# Designing a minibinder against a ModE family regulator

The binder covers a mixed surface on a bacterial transcriptional regulator of the ModE family. Aromatic side chains lie among lysines and arginines, spread over helices, strands and loops.

Target sequence: MDENDPKVTLRMHTWFDSERGMLFSHGRVLLLQKVVEEGSLNKAAQAMGMSYRAAWGKIKKTEAALGAPLLEKASGRKGFELSPLGEKLLETFTAWQKEVEEFALKRANELFDWEVHRYVRVPKQKRPRKK

Starting binder, 64 residues: QLSDEDIDEILLYLADRYTDSQIAEAFNVLAENGDYALALRLAISYFAGPDDYSDYDDYDYYYI

Co-folded model of the target and the binder:
């Protein structure tokens, strides 16, 4: 890398939309991943710095656009789990996005004279608590 | 005392069935009628936080 070249980072934002609304976006995928990790929509919303109202609304809008549930109450215990559709879509979108990003990085490094780097997503820091 | 899972079930039940205005009123009634701590915990969970998240802009903003 030439020391005079800028440090270039690839940023990508991809989503699927439909006549019934947005299906999947990076933000909705991240929210669903957090629900899986935390086992709770409330904890997932807190981890992302969202109100429960906002997190619930995003999930319900996606479910309405898909015509099927994404979250189901966990069998035999309290909490949530992804529906079978939710699991498949989360896995599929994640794999697709990774492949698209890897291709975009490869092509950018082939076509531009810059060294182009992957953006490393840093988890959102919590907003300062109101005191 | 209610667990985090209990809180999650309460929030789910309310969000699935009621408007935000109805939920706010329910929390006010709960606070007035003897369980202020629970009402506060529910209200903070349900309402606290920005409502203006964009599906593709706000998450990038918060991760930069």
């Amino acid at each position: 890398m030439d020391e005079n070249d800028p440090k270039v980072t690839l940023r990508m934002h991809t989503w699927f939309d439909s006549e019934r609304g947005m299906l999947f976006s990076h933000g909705r995928v991240l929210l669903l991943q957090k629900v899986v990790e935390e086992g709770s929509l409330n904890k997932a919303a807190q981890a992302m710095g969202m109100s429960y109202r906002a997190a619930w609304g995003k999930i319900k809008k996606t479910e309405a656009a898909l015509g099927a549930p994404l979250l189901e109450k966990a069998s035999g215990r309290k909490g949530f789990e992804l529906s079978p559709l939710g699991e498949k879509l989360l896995e599929t979108f994640t794999a697709w996005q990774k492949e698209v990003e890897e291709f975009a990085l490869k092509r950018a490094n082939e076509l531009f004279d810059w060294e182009v780097h992957r953006y490393v997503r840093v988890p959102k820091q919590k907003r300062p608590r109101k005191k | 005392q209610l667990s985090d899972e209990d809180i999650d079930e309460i929030l789910l039940y309310l969000a699935d069935r009621y408007t935000d205005s109805q939920i706010a009123e329910a929390f006010n009634v709960l606070a007035e009628n003897g369980d202020y701590a629970l009402a506060l915990r529910l209200a903070i969970s349900y309402f606290a936080g920005p409502d203006d998240y964009s599906d593709y802009d706000d998450y990038d903003y918060y991760y930069i």

All structures and binding effects here are computed, and only experiments could confirm them. Each variant makes replacements in the binder and is compared with the template, the best design so far.

## Variant 1: L11W, Y56L, Y62N

What happens when L11W in the first helix joins Y56L and Y62N in the tail?

Result: The variant ranks far worse, with no reliable pose. In the template, Leu11 rests against the target's Asn42 and Tyr52, Tyr56 against its Trp15, and Tyr62 against its Lys124. Crowding at position 11 or loss of the rings could be responsible.

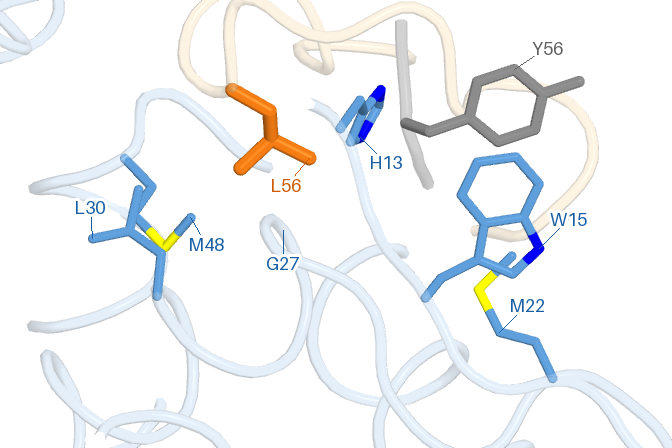
Y56L laid onto the earlier pose near target Trp15 and Met22, with the old side chain gray, the new one orange and target residues blue. Each close-up shows one of several predicted models, with close polar atoms joined by dashes; some don't hold up in repeat predictions, and the text doesn't count them.

## Variant 2: S45N, D55S

How do S45N in the third helix and D55S in the tail fare?

Result: They come out behind in the prediction. Asn45 adds hydrogen bonds to the target's Asn42 and Gln46, but Ser55 gives up the aspartate's salt bridges to target Arg28 and Lys58. The pose shifts and the first helix also loses salt bridges, so lost charge pairing may outweigh the gain.

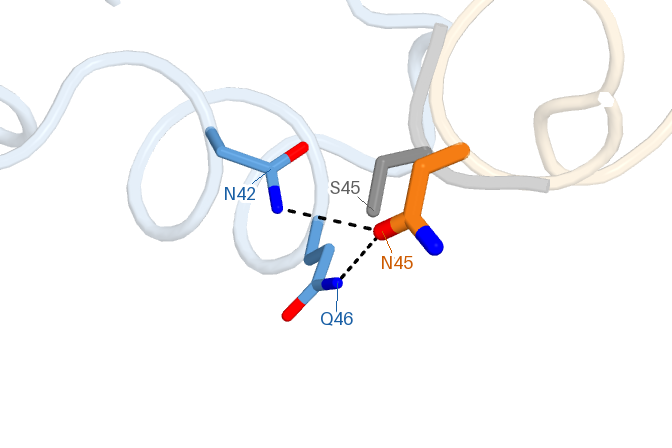
S45N with target Asn42 and Gln46.

## Variant 3: D4Q, I64F

What do D4Q and I64F, at opposite ends of the binder, do?

Result: This pair ranks worse. Neutral Gln4 cannot keep the aspartate's salt bridge to target Lys43, and the shifted first helix leaves target Lys78, either of which may contribute. Neither residue at position 64 makes steady contact.

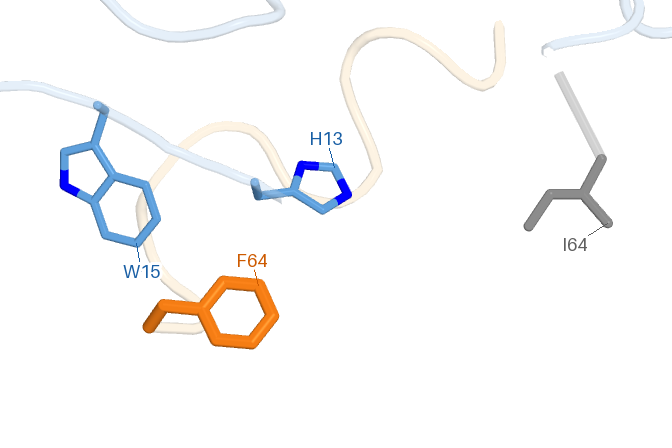
I64F near target His13 and Trp15, with the old binder laid onto the new pose.

## Variant 4: A48G, P50I, Y63W

What follows from A48G and P50I, just after the third helix, together with Y63W?

Result: The variant ranks better and becomes the template. Ala48 and Pro50 only graze the target, whereas in the shifted pose Gly48 forms a backbone hydrogen bond with target Ser51, and Ile50 with both Gly49 and Ser51. Glycine's flexibility and the backbone NH that proline lacks plausibly allow this pairing. Trp63 has no steady partner yet.

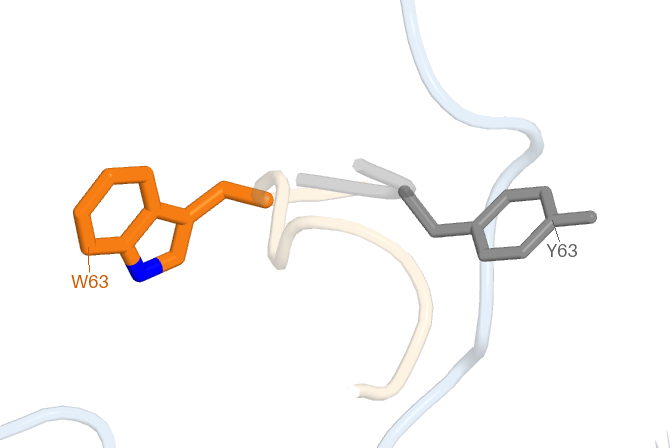
Y63W, with the old binder laid onto the new pose and no target residue close enough to draw.

## Variant 5: L12W, A37D

How does L12W in the first helix fare alongside A37D in the third?

Result: The pair comes out ahead in the prediction and is carried forward. Leu12 touches the target's Trp56 and Phe80; with the pose shifted, Trp12 also reaches Leu41, Lys60 and Leu71. Fuller packing of this largely hydrophobic patch is the likely benefit, as position 37 makes no steady contact.

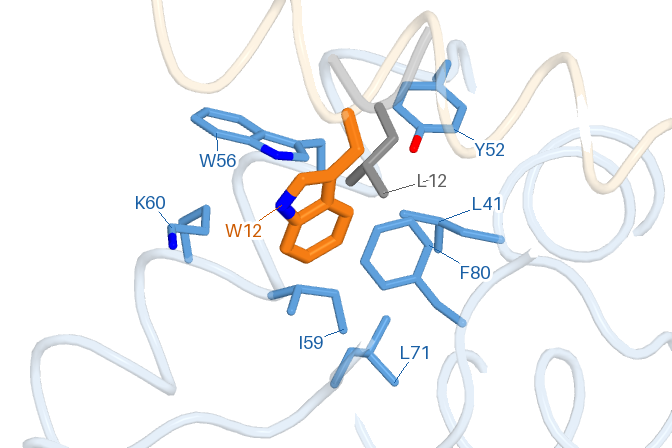
L12W among target Leu41, Trp56, Lys60, Leu71 and Phe80.

## Variant 6: E9Y, Y46D, Y59F

What if E9Y, Y46D and Y59F are made together?

Result: The design ranks far worse and has no dependable pose. The template's Glu9 lies against target Lys78 and Gly79, its Tyr46 against Tyr52 and Arg53, and its Tyr59 against Leu30. Losing the acid or the ring at 46 seems more disruptive than losing the hydroxyl at 59, but the effects cannot be separated.

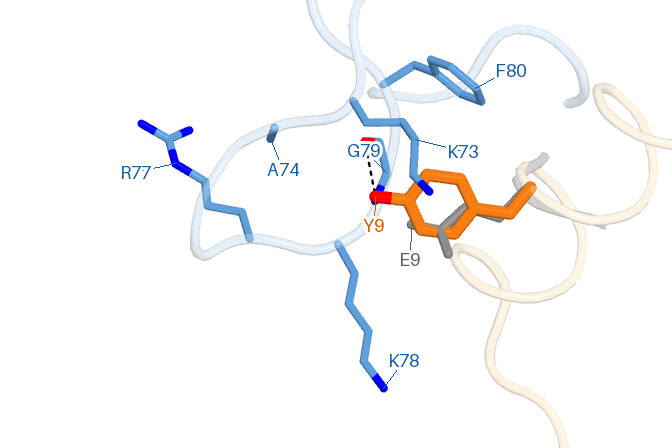
E9Y near target Lys73, Lys78 and Gly79.

## Variant 7: D8E, Y46L, Y62F

Where do the helix replacements D8E and Y46L lead, combined with Y62F?

Result: They fall far behind in the prediction. The pose shifts, and the longer Glu8 hydrogen-bonds to target Ser40 but loses the aspartate's bond to the Leu41 backbone. Leu46 still touches target Tyr52 but no longer packs against Arg53. These losses may matter more than Phe62's new contacts with target Leu30 and Arg121.

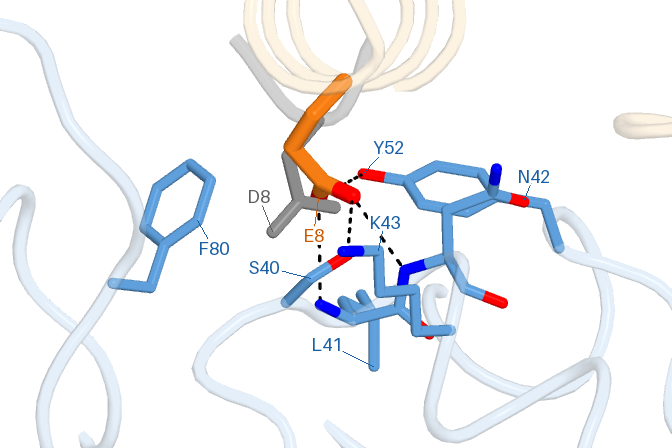
D8E with target Ser40, Leu41, Asn42 and Tyr52.

## Variant 8: E5Q, W12Y

What do E5Q and W12Y do in the first helix?

Result: The variant ranks better and is the new template. Tyr12 gives up target Leu41 but keeps Trp56, Leu71 and Phe80, while hydrogen-bonding to Lys60 and, through its backbone, Tyr52. A ring with a polar tip may suit this lysine-edged patch. Gln5 stays against target Lys78 but leaves Gly79.

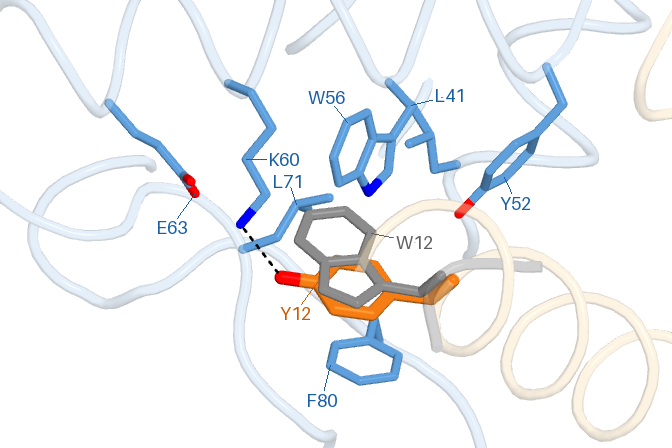
W12Y among target Trp56, Lys60, Leu71 and Phe80.

## Variant 9: Y46R, F47L

What happens when Y46R and F47L remove neighboring rings from the third helix?

Result: The prediction puts this variant far behind. Tyr46 packs against, and pairs backbones with, target Tyr52 and Arg53; in the shifted pose, Arg46 turns to Gly49, Met50 and Ser51 instead. Leu47 keeps the phenylalanine's contact with target Arg53 and adds Tyr52. A positive charge may be unwelcome so near that arginine.

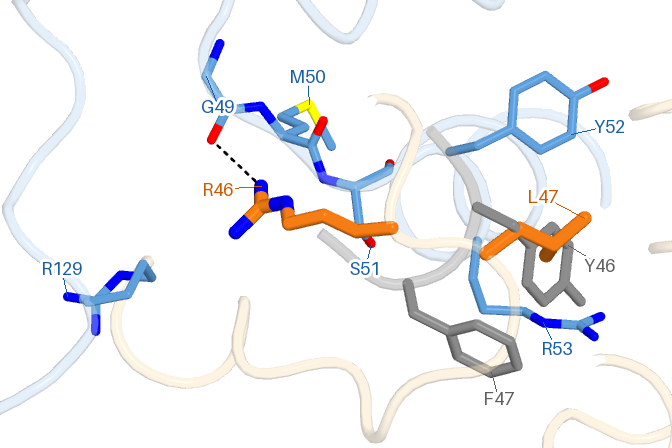
Y46R and F47L beside target Ser51, Tyr52 and Arg53.

## Variant 10: E9Q, L11M, D60E

How do the chemically modest replacements E9Q, L11M and D60E fare?

Result: Together they rank far worse. Gln9 loses the glutamate's salt bridge to target Lys73 and its hold on Lys78 and Gly79. Met11 keeps target Tyr52 but not Asn42, and Glu60 loses the aspartate's bonds to target Tyr119 and Arg121. Several weakened sites may add up.

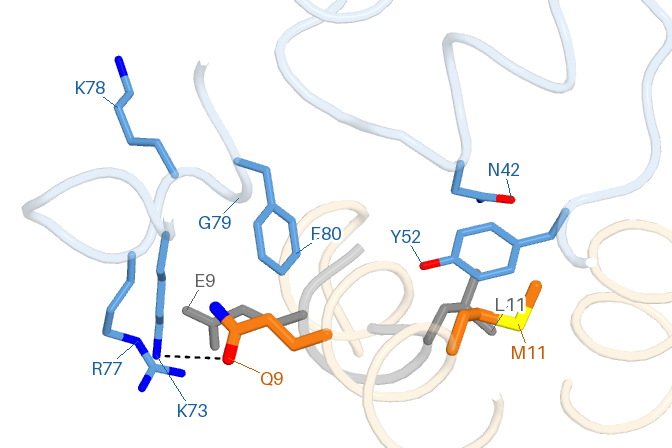
E9Q and L11M near target Asn42, Tyr52 and Lys73.

## Variant 11: D8E, Y56W, D57G

What does D8E do alongside Y56W and D57G in the tail?

Result: The variant comes out far behind in the prediction. Glu8 trades a hydrogen bond to the target's Phe80 backbone for bonds to Ser40 and Tyr52, while Tyr12 loses target Lys60 and Leu71. The longer acid may unsettle its helix. Trp56 keeps target Trp15 and Met22 but loses the backbone bond to His13, and position 57 only brushes the target either way.

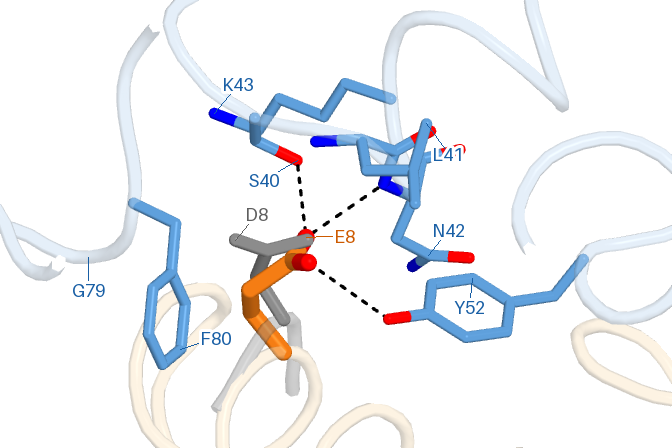
D8E with target Ser40, Leu41, Tyr52 and Phe80.

## Variant 12: D16M, W63I

What comes of D16M in the first helix and W63I in the tail?

Result: The ranking is about the same, so the template stays. Met16 scarcely reaches target Trp56, which Asp16 lies against, and Ile63 loses the tryptophan's packing on target Lys34 and Met48. These contacts appear dispensable.

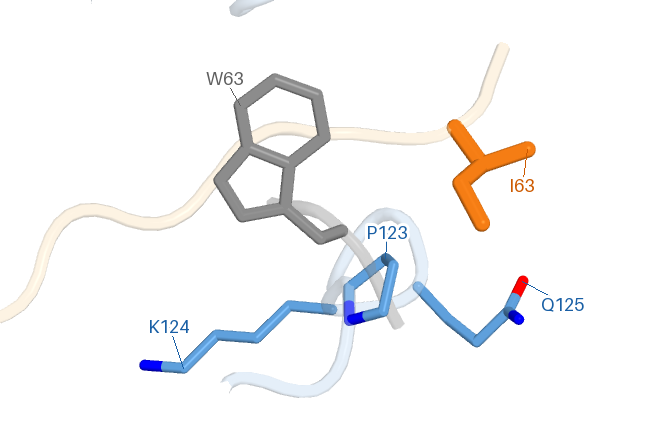
W63I near target Pro123, Lys124 and Gln125, with the old binder laid onto the new pose.

## Variant 13: I50D, I64F

How does I50D fare when paired with I64F?

Result: It comes out level in the prediction, leaving the template in place. Asp50 keeps the isoleucine's backbone bonds to target Gly49 and Ser51, suggesting that the main chain matters here more than the side chain. Phe64 loses contact with target Lys124 at no apparent cost.

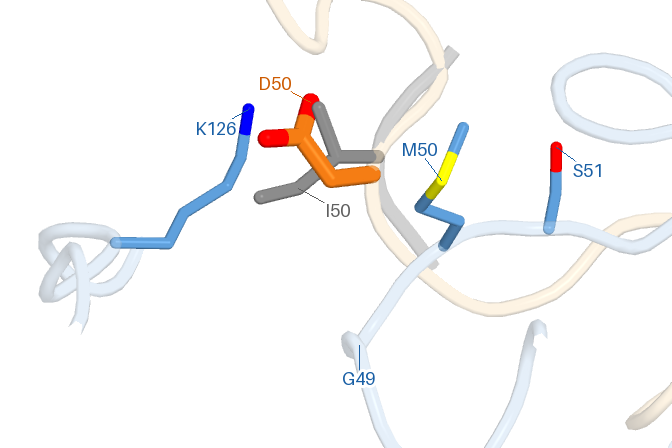
I50D beside target Gly49, Met50 and Ser51.

## Variant 14: D57N, D60S

What if D57N and D60S remove acids from the tail?

Result: The ranking hardly moves, and the template is kept. Asn57, like the aspartate, only grazes target His13. Ser60 exchanges the bonds to target Tyr119 and Arg121 for a hydrogen bond to Arg129, so Asp60's salt bridge seems optional.

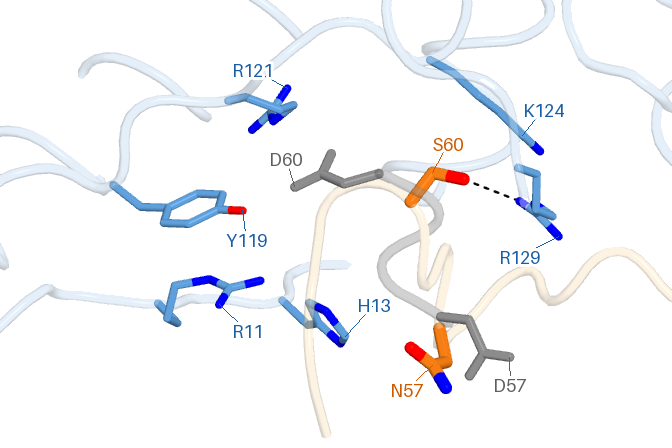
D57N and D60S near target His13, Tyr119, Arg121 and Arg129.

## Variant 15: Y12K, A15E, D60E

What follows from Y12K and A15E in the first helix, plus D60E?

Result: The variant ranks far worse, and no trustworthy pose emerges. The template's Tyr12 and Ala15 both pack against target Trp56. Charges probably suit that hydrophobic surface poorly, and Lys12 could repel target Lys60. Replacing Asp60, the partner of target Arg121, may also contribute.

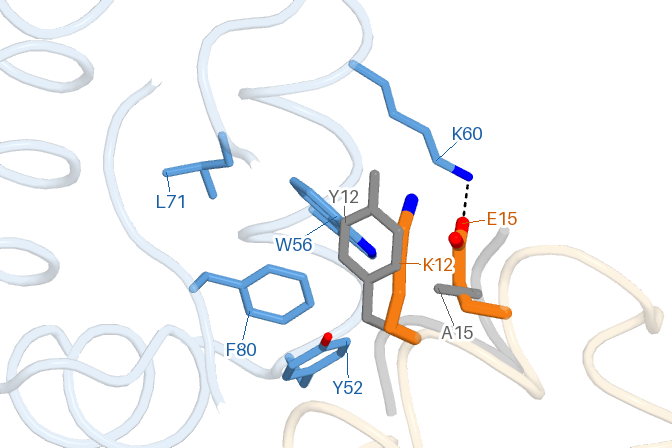
Y12K and A15E near target Trp56, Lys60, Leu71 and Phe80.

## Variant 16: D4W, L11K, Y59L

How do D4W and L11K in the first helix fare with Y59L?

Result: They land far behind in the prediction, without a credible pose. The replacements remove the acid paired with target Lys43, put a charge where Leu11 meets target Tyr52, and take away the ring covering target Leu30 and Met48. Any of these could be the cause.

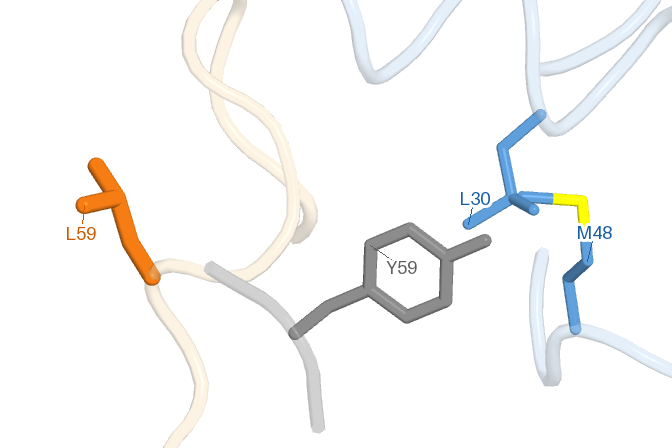
Y59L laid onto the earlier pose beside target Leu30 and Met48.

## The final design

The best design is variant 8, which carries E5Q, L12Y, A37D, A48G, P50I and Y63W. It ranks far better than the start, and its interface is predicted with confidence.

Final sequence: QLSDQDIDEILYYLADRYTDSQIAEAFNVLAENGDYDLALRLAISYFGGIDDYSDYDDYDYYWI

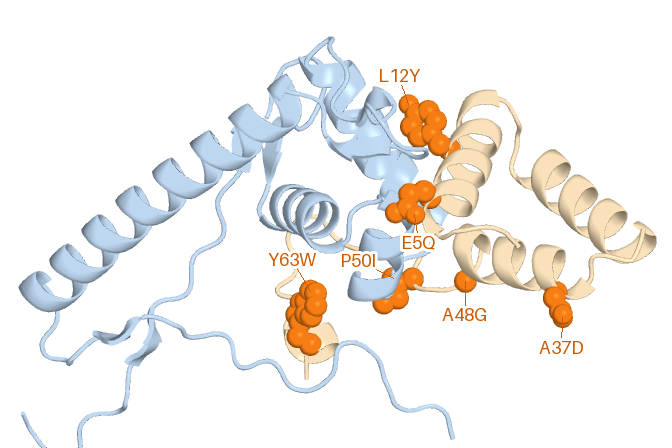
The final complex, with the target pale blue, the binder pale orange and side chains that differ from the start as orange spheres.

## What this target wants from a binder

Because replacements come in groups, each preference is an inference. The predictions favor an aromatic residue at binder position 12, especially tyrosine, over the target's Trp56, Leu71 and Phe80. They also favor Leu11 and Tyr46 against target Tyr52, and a loop with Gly48 and a non-proline residue at 50 that pairs with the backbone at target Gly49 and Ser51.

Around this core, they favor binder Asp8 against the backbone of target Leu41 and Asn42, Glu9 beside target Lys73, and Asp55 beside target Arg28 and Lys58. Binder Tyr56 and Tyr59 seem worth keeping for their hydrophobic packing, while positions 16, 57, 63 and 64 look more tolerant.

The predictions disfavor variants that lengthen Asp8, replace Leu11 or Tyr46, remove the acid at 9, or put charges at 12 and 15.